Engineer: This site on a pyruvate/ketoisovalerate oxidoreductase catalytic domain-containing protein, from unclassified Elusimicrobiota, mixes nonpolar side chains with charges and exposed backbone. A binder has to cover the greasy parts while replacing the hydrogen bonds that polar groups make with water.

The target sequence is: MSVFNIYLCGVGGQGIGLLAAALAQAAERSGLKVIACDTHGLAQRGGVVSSHIRLGDGALTPLVPEGGADLVLALERLEALRGAAQYLKAGGKVFYYDTAYQPVSVRSGKAKYPSAEEVKKAVEELGGTAAAVNAGELRDPRMQNSALLGRLAAEGAVPGLAAGALEEVLKEIAPGASLEENLAIFRAAAKP

The starting 64-residue minibinder is: SVEDYARDNYGYRVLEKEEVEENGQTVWLLTVADVDDEKGEFPELVAIAVKNGKFTILARIHYY

In silico complex, binder last:
């Protein structure tokens, strides 16, 4: 069986952790073999945190090969470009959270910041496609995860997931105080 | 060595190791403990990739 490879990246590990957990749990309950790993607390240089998820019976190790990601998910535009350059396989897809009003400029502070069009072109040169996701003003930036999960559900971006699995897992792992808001964000992003 | 890399960069002592070849890439699967955990009471599972003969990323493994 083929292995489906997902690379996830961002700044501030708490956001990536929820996204990775939701995907892994949705895949497990859909009957897929899941092996994963992450760099939470291990690689604090530059603030970049990553997770690797590999789905399918053929996966022997948890690390996505460079240039082998079927899916790159990023919580930030510049990290989408960097993750795609390192991990994206030809034919793969990039989804990233993007906003005109979020602290993107704060996170990258010093480097020339790419436009969304530059990211799209760079991903196309790698043989992939890129989609930006934006849910407007968010009370808590960690709710970006719910927007990304909704877009993944709408696109059927992760093969083999049971219908509704991402939403059901989000109901279980989102903080109770913010559950209704996260579900609303998910559902809005899940509309075609 | 993979033991030296884990100790020098992460403060881990290697308890068990397995070298795996997958898609032309060497990955070390390790059981480690913090060097301060002399009895190995809190082991963790980690993976280390080898690229061009060099150890690269170390990540904590999660099985589901």
């Amino acid at each position: 069986m083929s292995v489906f490879n997902i690379y996830l990246c961002g700044v501030g590990g708490q956001g990536i952790g929820l996204l990775a957990a939701a995907l892994a749990q949705a895949a497990e309950r859909s009957g897929l073999k899941v092996i994963a790993c992450d760099t939470h607390g291990l690689a604090q240089r530059g603030g970049v945190v990553s997770s690797h998820i590999r789905l399918g019976d053929g996966a022997l190790t948890p690390l996505v090969p460079e240039g082998g990601a079927d899916l790159v998910l990023a919580l930030e535009r510049l990290e989408a470009l960097r993750g795609a350059a390192q991990y994206l396989k030809a034919g793969g897809k990039v989804f990233y959270y993007d906003t005109a009003y979020q602290p993107v400029s704060v996170r990258s502070g010093k480097a020339k910041y790419p436009s969304a069009e530059e990211v799209k072109k760079a991903v196309e040169e790698l043989g992939g496609t890129a989609a930006a996701v934006n849910a407007g003003e968010l009370r808590d930036p960690r709710m970006q995860n719910s927007a990304l999960l909704g877009r993944l559900a709408a696109e059927g971006a992760v093969p083999g997931l049971a219908a509704g699995a991402l939403e059901e897992v989000l109901k279980e792992i989102a903080p109770g105080a913010s559950l209704e808001e996260n579900l609303a964000i998910f559902r809005a992003a899940a509309k075609p | 060595s993979v033991e030296d890399y884990a100790r020098d960069n992460y403060g881990y002592r290697v308890l068990e190791k397995e070298e795996v070849e997958e898609n032309g890439q060497t990955v070390w699967l390790l059981t480690v403990a913090d060097v301060d955990d002399e009895k190995g009471e809190f082991p963790e599972l980690v993976a280390i990739a080898v690229k061009n003969g060099k150890f690269t990323i170390l990540a904590r493994i999660h099985y589901y």

Analyst: All structures and binding effects here are computed predictions, not laboratory measurements. Each trial makes substitutions in the baseline, the best binder so far, and is judged against it.

Engineer: Does Q25R enhance binding to the target?

Analyst: No, it sharply reduces predicted binding. Binder Q25, on strand 2, only grazes target L63, P65 and E66, yet the arginine variant has no reliable placement. Those faint contacts don't explain the loss.

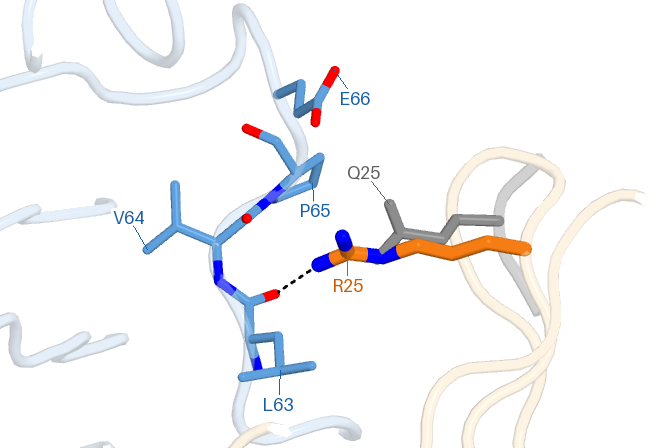
Q25R, with the old side chain gray, the new one orange, and target L63, V64, P65 and E66 blue. Throughout, dashed lines are the polar contacts of just the one model drawn; the text counts only contacts that most of the models share.

Engineer: Tell me whether E18R/I48V/T56L improves affinity.

Analyst: Yes, predicted affinity improves, and this becomes the baseline. On strand 4, binder L56 rests against target E66, where threonine had no steady contact. Binder position 18 still has no lasting partner, position 48 still skims target L63, and binder L58 loses its packing on target L42. Leucine's longer nonpolar reach may help, but the three substitutions aren't separated.

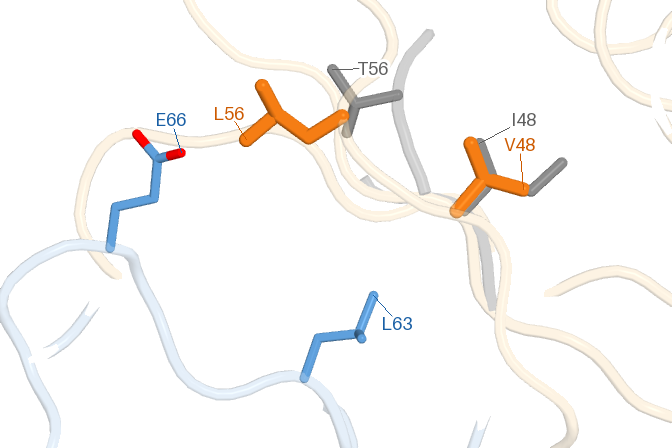
T56L and I48V with target L63 and E66.

Engineer: Does V27M/H62K/Y64R cost us anything in binding?

Analyst: Yes, much predicted binding is lost, and no convincing complex forms. In the baseline, binder V27 touches target T61, binder H62 hydrogen-bonds to target A36 and D38, and binder Y64 lies against target A24, E28 and V34. Arginine may suit that partly nonpolar patch less than a ring does, though any of the three could be responsible.

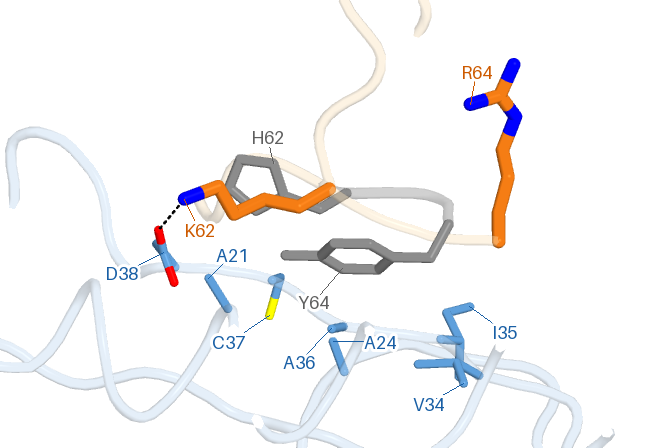
H62K and Y64R with target A24, V34, A36 and D38.

Engineer: Would leaving Y12T/E22H/Y64A off the panel mean missing a better binder?

Analyst: No, drop it; predicted binding declines steeply, leaving the pose uncertain. The binder gives up two rings, Y12 on target L42 and Y64 on the patch around target A24. It also loses E22, on strand 1, which forms a salt bridge with target R54 and hydrogen bonds with target L60 and T61.

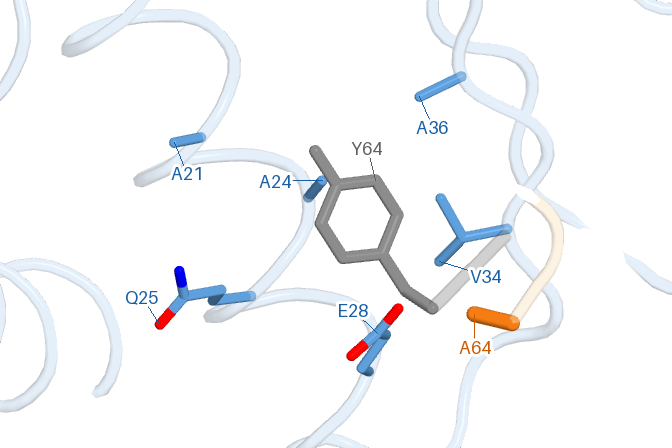
Y64A with target A21, A24, E28 and V34.

Engineer: Does E22N/K51A enhance binding?

Analyst: No, modelled binding is far weaker, with no dependable pose. Two salt bridges are removed, binder E22 to target R54 and binder K51 to target E66. Asparagine can hydrogen-bond, but it is shorter than glutamate and neutral, so both reach and charge may matter.

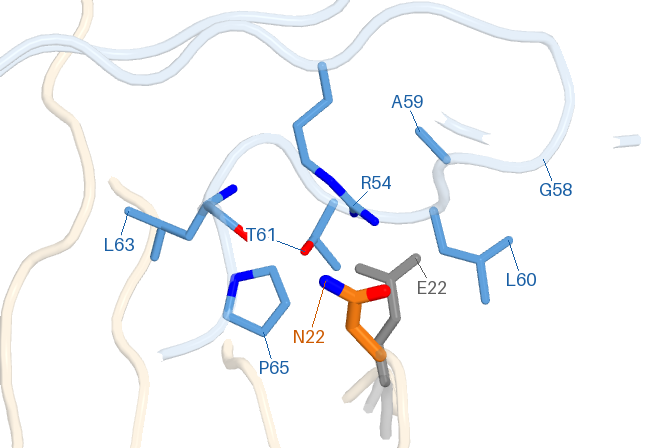
E22N laid onto the earlier design's pose, with target R54, L60 and T61.

Engineer: Does H62N improve affinity?

Analyst: No, predicted affinity is about steady, so the baseline stays. In the binder's tail, asparagine keeps both the backbone hydrogen bond to target A36 and the hydrogen bond to target D38, which may be why little changes. It stops packing on target C37 and D38, while binder Y64 gains target A21 and binder R60 leaves target L42.

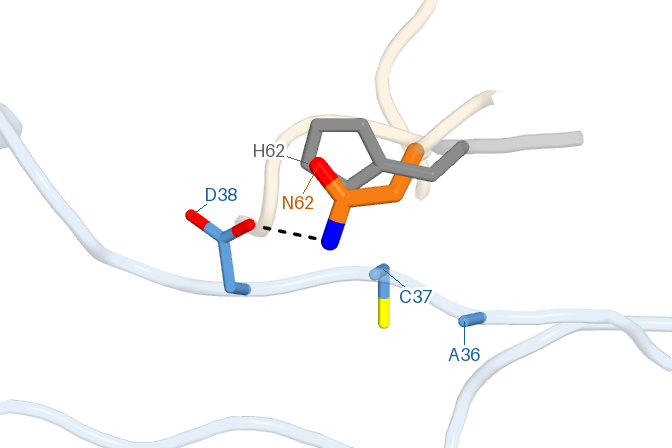
H62N with target A36, C37 and D38.

Engineer: Does E22M/L56Q cost us any binding?

Analyst: Yes, the predicted loss is large, and the binder has no settled position. Methionine can't reproduce glutamate's salt bridge to target R54 or its hydrogen bonds to the neighbouring loop. Glutamine also replaces the leucine lying on target E66, so the blame can't be apportioned.

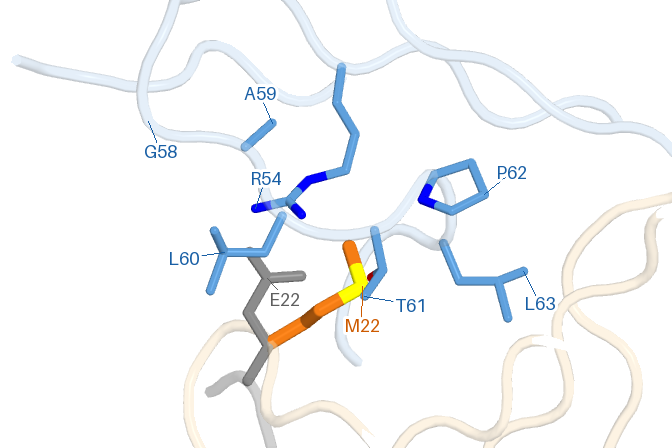
E22M laid onto the earlier design's pose, with target R54, L60 and T61.

Engineer: If we omit R60E/I61V, do we miss a better binder?

Analyst: No, predicted binding declines. On strand 4, binder E60 retains the backbone pairing with target D38 but loses arginine's contacts with target H40 and L42. Its negative charge may also be unwelcome near that aspartate. Binder V61 still meets target P62, while binder Y12, L56 and A59 each lose packing.

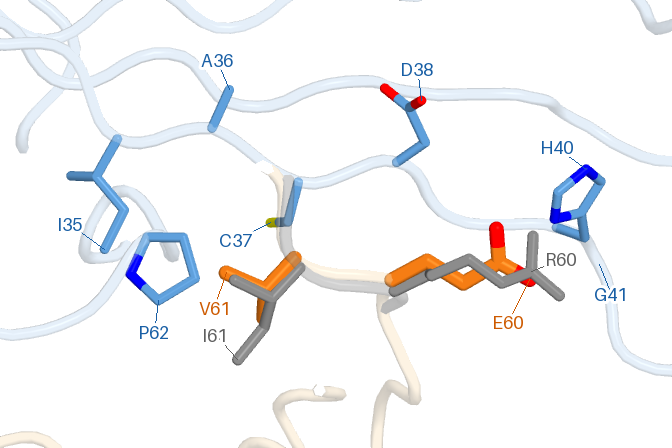
R60E and I61V with target D38, H40 and P62.

Engineer: Does N9Y/V48E enhance binding?

Analyst: No, it reduces computed binding. On the binder's helix, Y9 now leans on target R45, which asparagine only brushed, and binder V27 gains target L63. Binder E48, like the valine, hardly reaches target L63. The contacts don't explain the decline, though glutamate might destabilize strand 3.

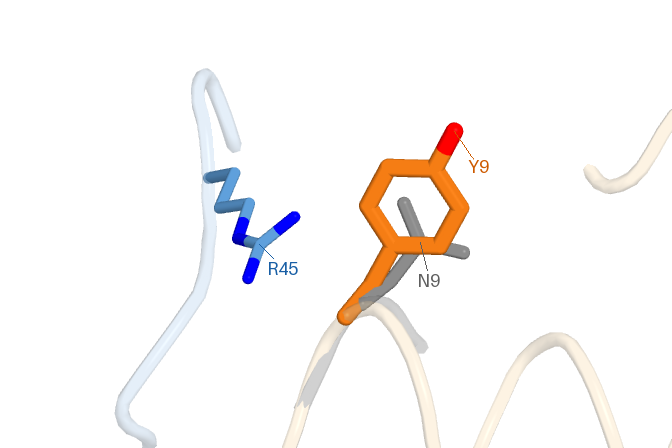
N9Y with target R45.

Engineer: Tell me whether I61E improves affinity.

Analyst: No, predicted affinity drops sharply, and no trustworthy pose emerges. Binder I61 sits against the nonpolar ring of target P62. This substitution stands alone, and the likely penalty is stripping water from a carboxylate with no compensating partner.

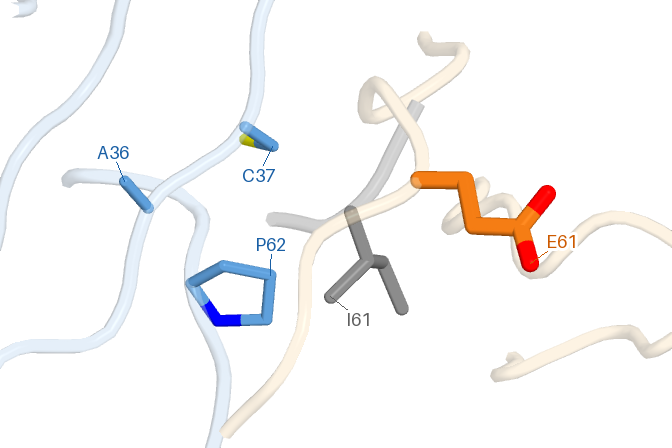
I61E laid onto the earlier design's pose, with target A36, C37 and P62.

Engineer: Is there a binding cost to L56E/A59G?

Analyst: Yes, a large predicted one, with the complex left unresolved. Glutamate would put a like charge beside target E66, where leucine lay. Glycine removes the binder's methyl group against target C37 and D38 and may loosen strand 4.

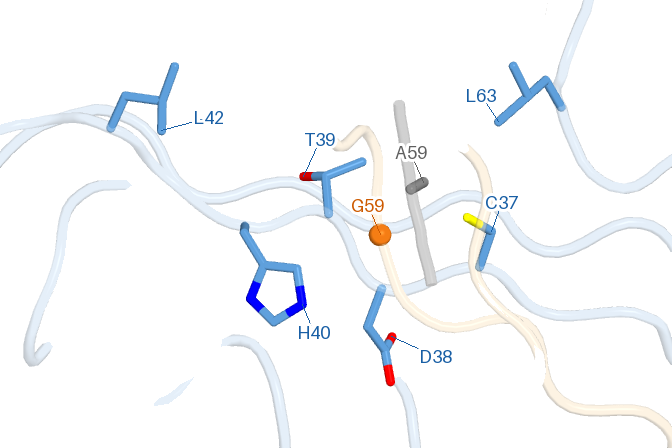
A59G with target C37, D38 and T39.

Engineer: Would dropping A59E/I61Y mean missing a better binder?

Analyst: No, expected binding falls a long way, with no credible placement. Binder A59 fits against target C37 and D38, where glutamate could bring crowding and repulsion. Tyrosine may also be too bulky for isoleucine's place on target P62.

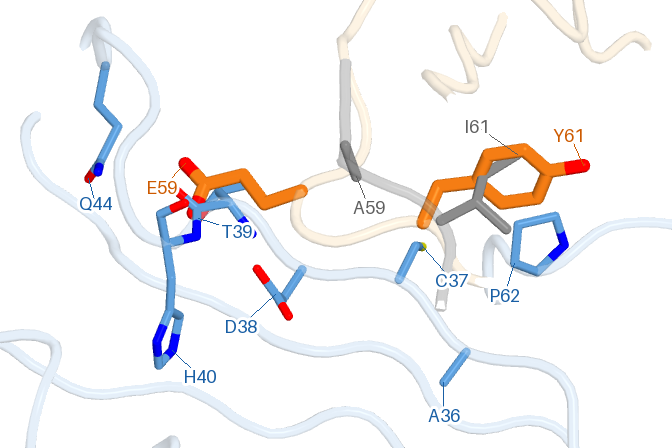
A59E and I61Y laid onto the earlier design's pose, with target C37, D38 and P62.

Engineer: Does Q25R enhance binding on the current baseline?

Analyst: Yes, it enhances predicted binding and is carried forward. Glutamine rested on target P65; arginine keeps that contact, adds target L63, and hydrogen-bonds to the backbone of target L63 and V64. Those bonds plausibly outweigh the like charge of nearby target R54. Binder N23 also gains a hydrogen bond to that arginine, while binder L56 eases off target E66. Only E18R/I48V/T56L distinguishes this from the first trial, so background appears to matter, though the contacts don't show how.

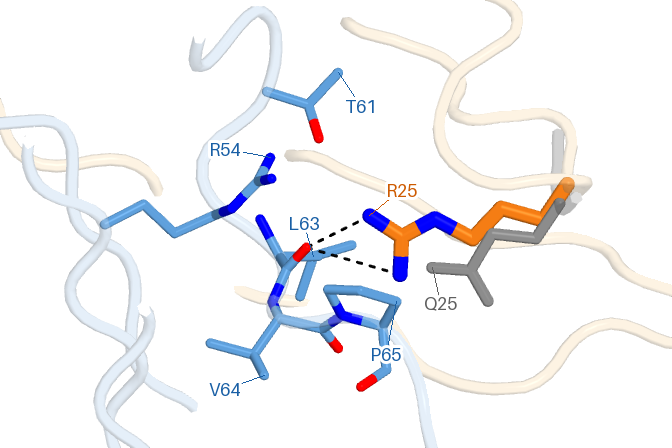
Q25R with target R54, L63, V64 and P65.

Engineer: Does E22L/L56F improve affinity?

Analyst: No, computed affinity drops steeply, and the pose becomes unreliable. Binder L56 now scarcely meets target E66, whereas binder E22 holds target R54, L60 and T61 through polar bonds that leucine can't make. Losing those is the likelier cause, though it isn't isolated.

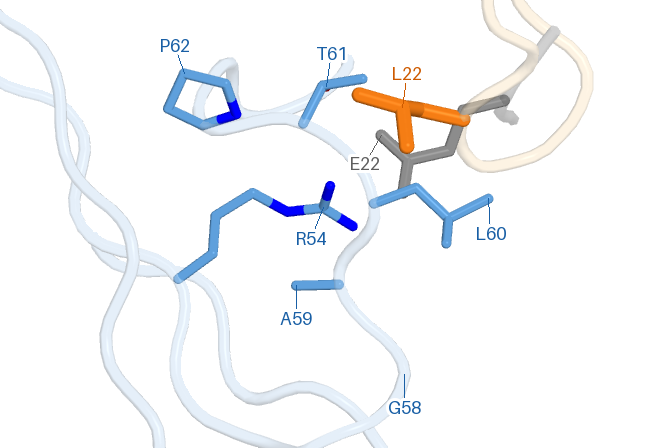
E22L laid onto the earlier design's pose, with target R54, L60 and T61.

Engineer: Does N23S/H62R cost us anything?

Analyst: No, it gains predicted binding and becomes the baseline. Binder R62 keeps the backbone bond to target A36 and turns histidine's hydrogen bond with target D38 into a salt bridge. Binder Y64 adds packing on target A21 and A36. In a binder loop, S23 stays on target P65 but lacks asparagine's bond to target R54. The new charge pair is a plausible reason, but serine may contribute.

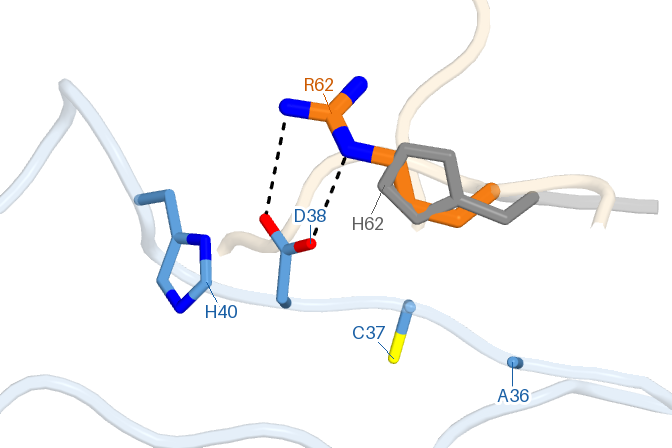
H62R with target A36, C37 and D38.

Engineer: Would leaving out L58V mean missing a better binder?

Analyst: No, drop it; predicted binding declines greatly. On strand 4, binder L58 only brushes target T39 and L42. Valine settles on target L63, as does binder A59, but binder Y10, S23 and R25 lose their packing on target L42, P65 and L63 respectively. Valine's branching near the backbone may shift how the binder sits.

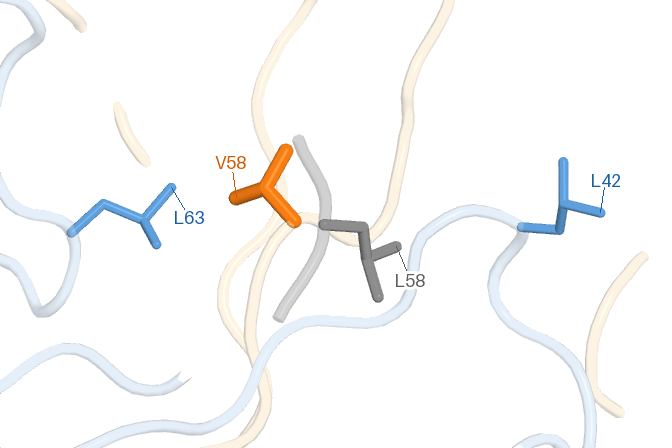
L58V with target L42 and L63.

Engineer: Does A59K/R60K enhance binding?

Analyst: No, it greatly reduces modelled binding despite new contacts. Binder K59 reaches beyond alanine's site to hydrogen-bond with target T39 and S50, and binder Y12 engages target H40. However, binder K60 loses arginine's bond to the target H40 backbone, binder Y10 leaves target L42, and binder Y64 leaves target A21 and A36. Making room for lysine may disturb more valuable contacts.

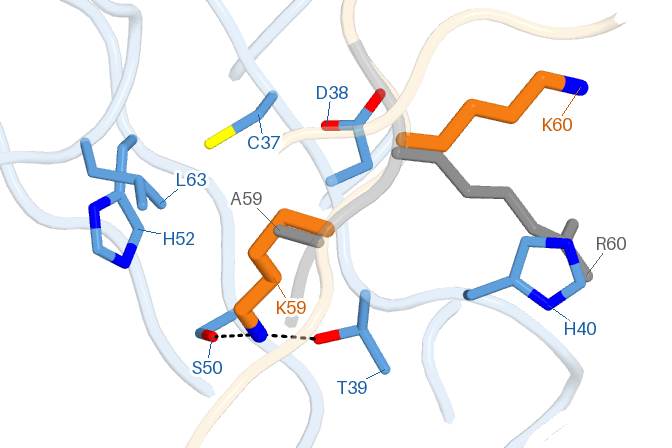
A59K and R60K with target D38, T39, H40 and S50.

Engineer: Tell me whether R25V improves affinity.

Analyst: No, predicted affinity drops heavily. Valine makes no stable target contact, lacking the length and hydrogen-bond donors with which arginine held the target loop from L63 to P65. Binder L29, A59 and R60 lose contacts too, suggesting that arginine steadies the wider interface.

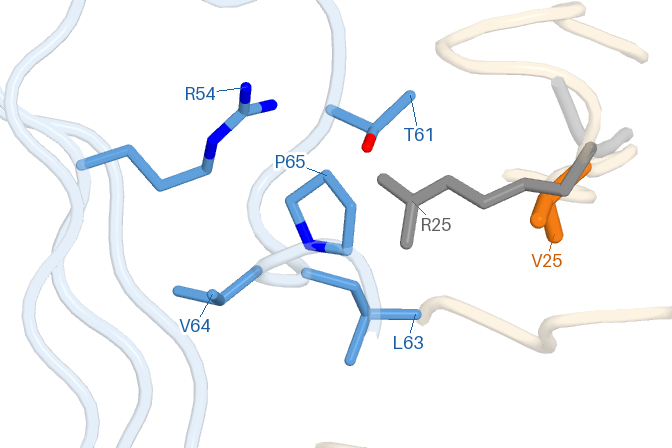
R25V with target R54, L63, V64 and P65.

Engineer: Which design is best overall?

Analyst: The one carrying E18R/N23S/Q25R/I48V/T56L/H62R, which has a confidently modelled interface and is predicted to bind far better than the start.

Its sequence is: SVEDYARDNYGYRVLEKREVEESGRTVWLLTVADVDDEKGEFPELVAVAVKNGKFLILARIRYY

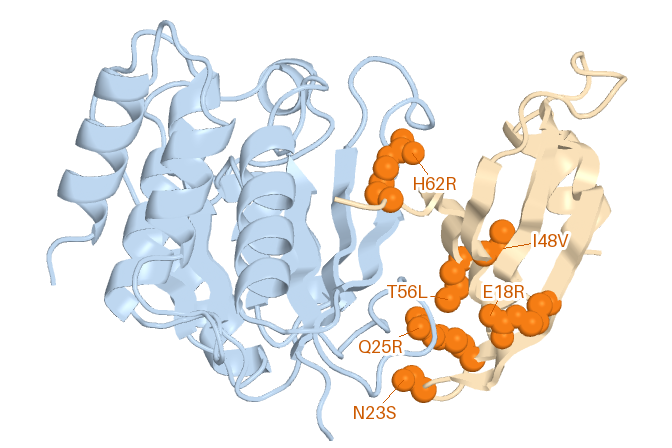
The final complex, with the target pale blue, the binder pale orange, and side chains that differ from the start as orange spheres.

Engineer: What does this target want from a binder?

Analyst: The predictions favor backbone pairing from binder positions 60 and 62 to target D38 and A36. Arginine suits both, reaching the target H40 backbone from 60 and the target D38 charge from 62, although histidine and asparagine also hydrogen-bond from 62. Alongside, they favor a small binder A59, nonpolar I61 on target P62, and the binder's Y10 and Y64 rings on target L42 and the helix around target A24.

At the target loop from L60 to P65, they favor long polar side chains that bond to backbone: binder E22, which also pairs with target R54, and binder R25, provided E18R/I48V/T56L is present.

Single substitutions argue against glutamate at binder position 61 and valine at 25 or 58. Every replacement of binder E22, A59 or Y64 is also predicted to bind far worse, but always alongside other substitutions, so the case for keeping each is less direct.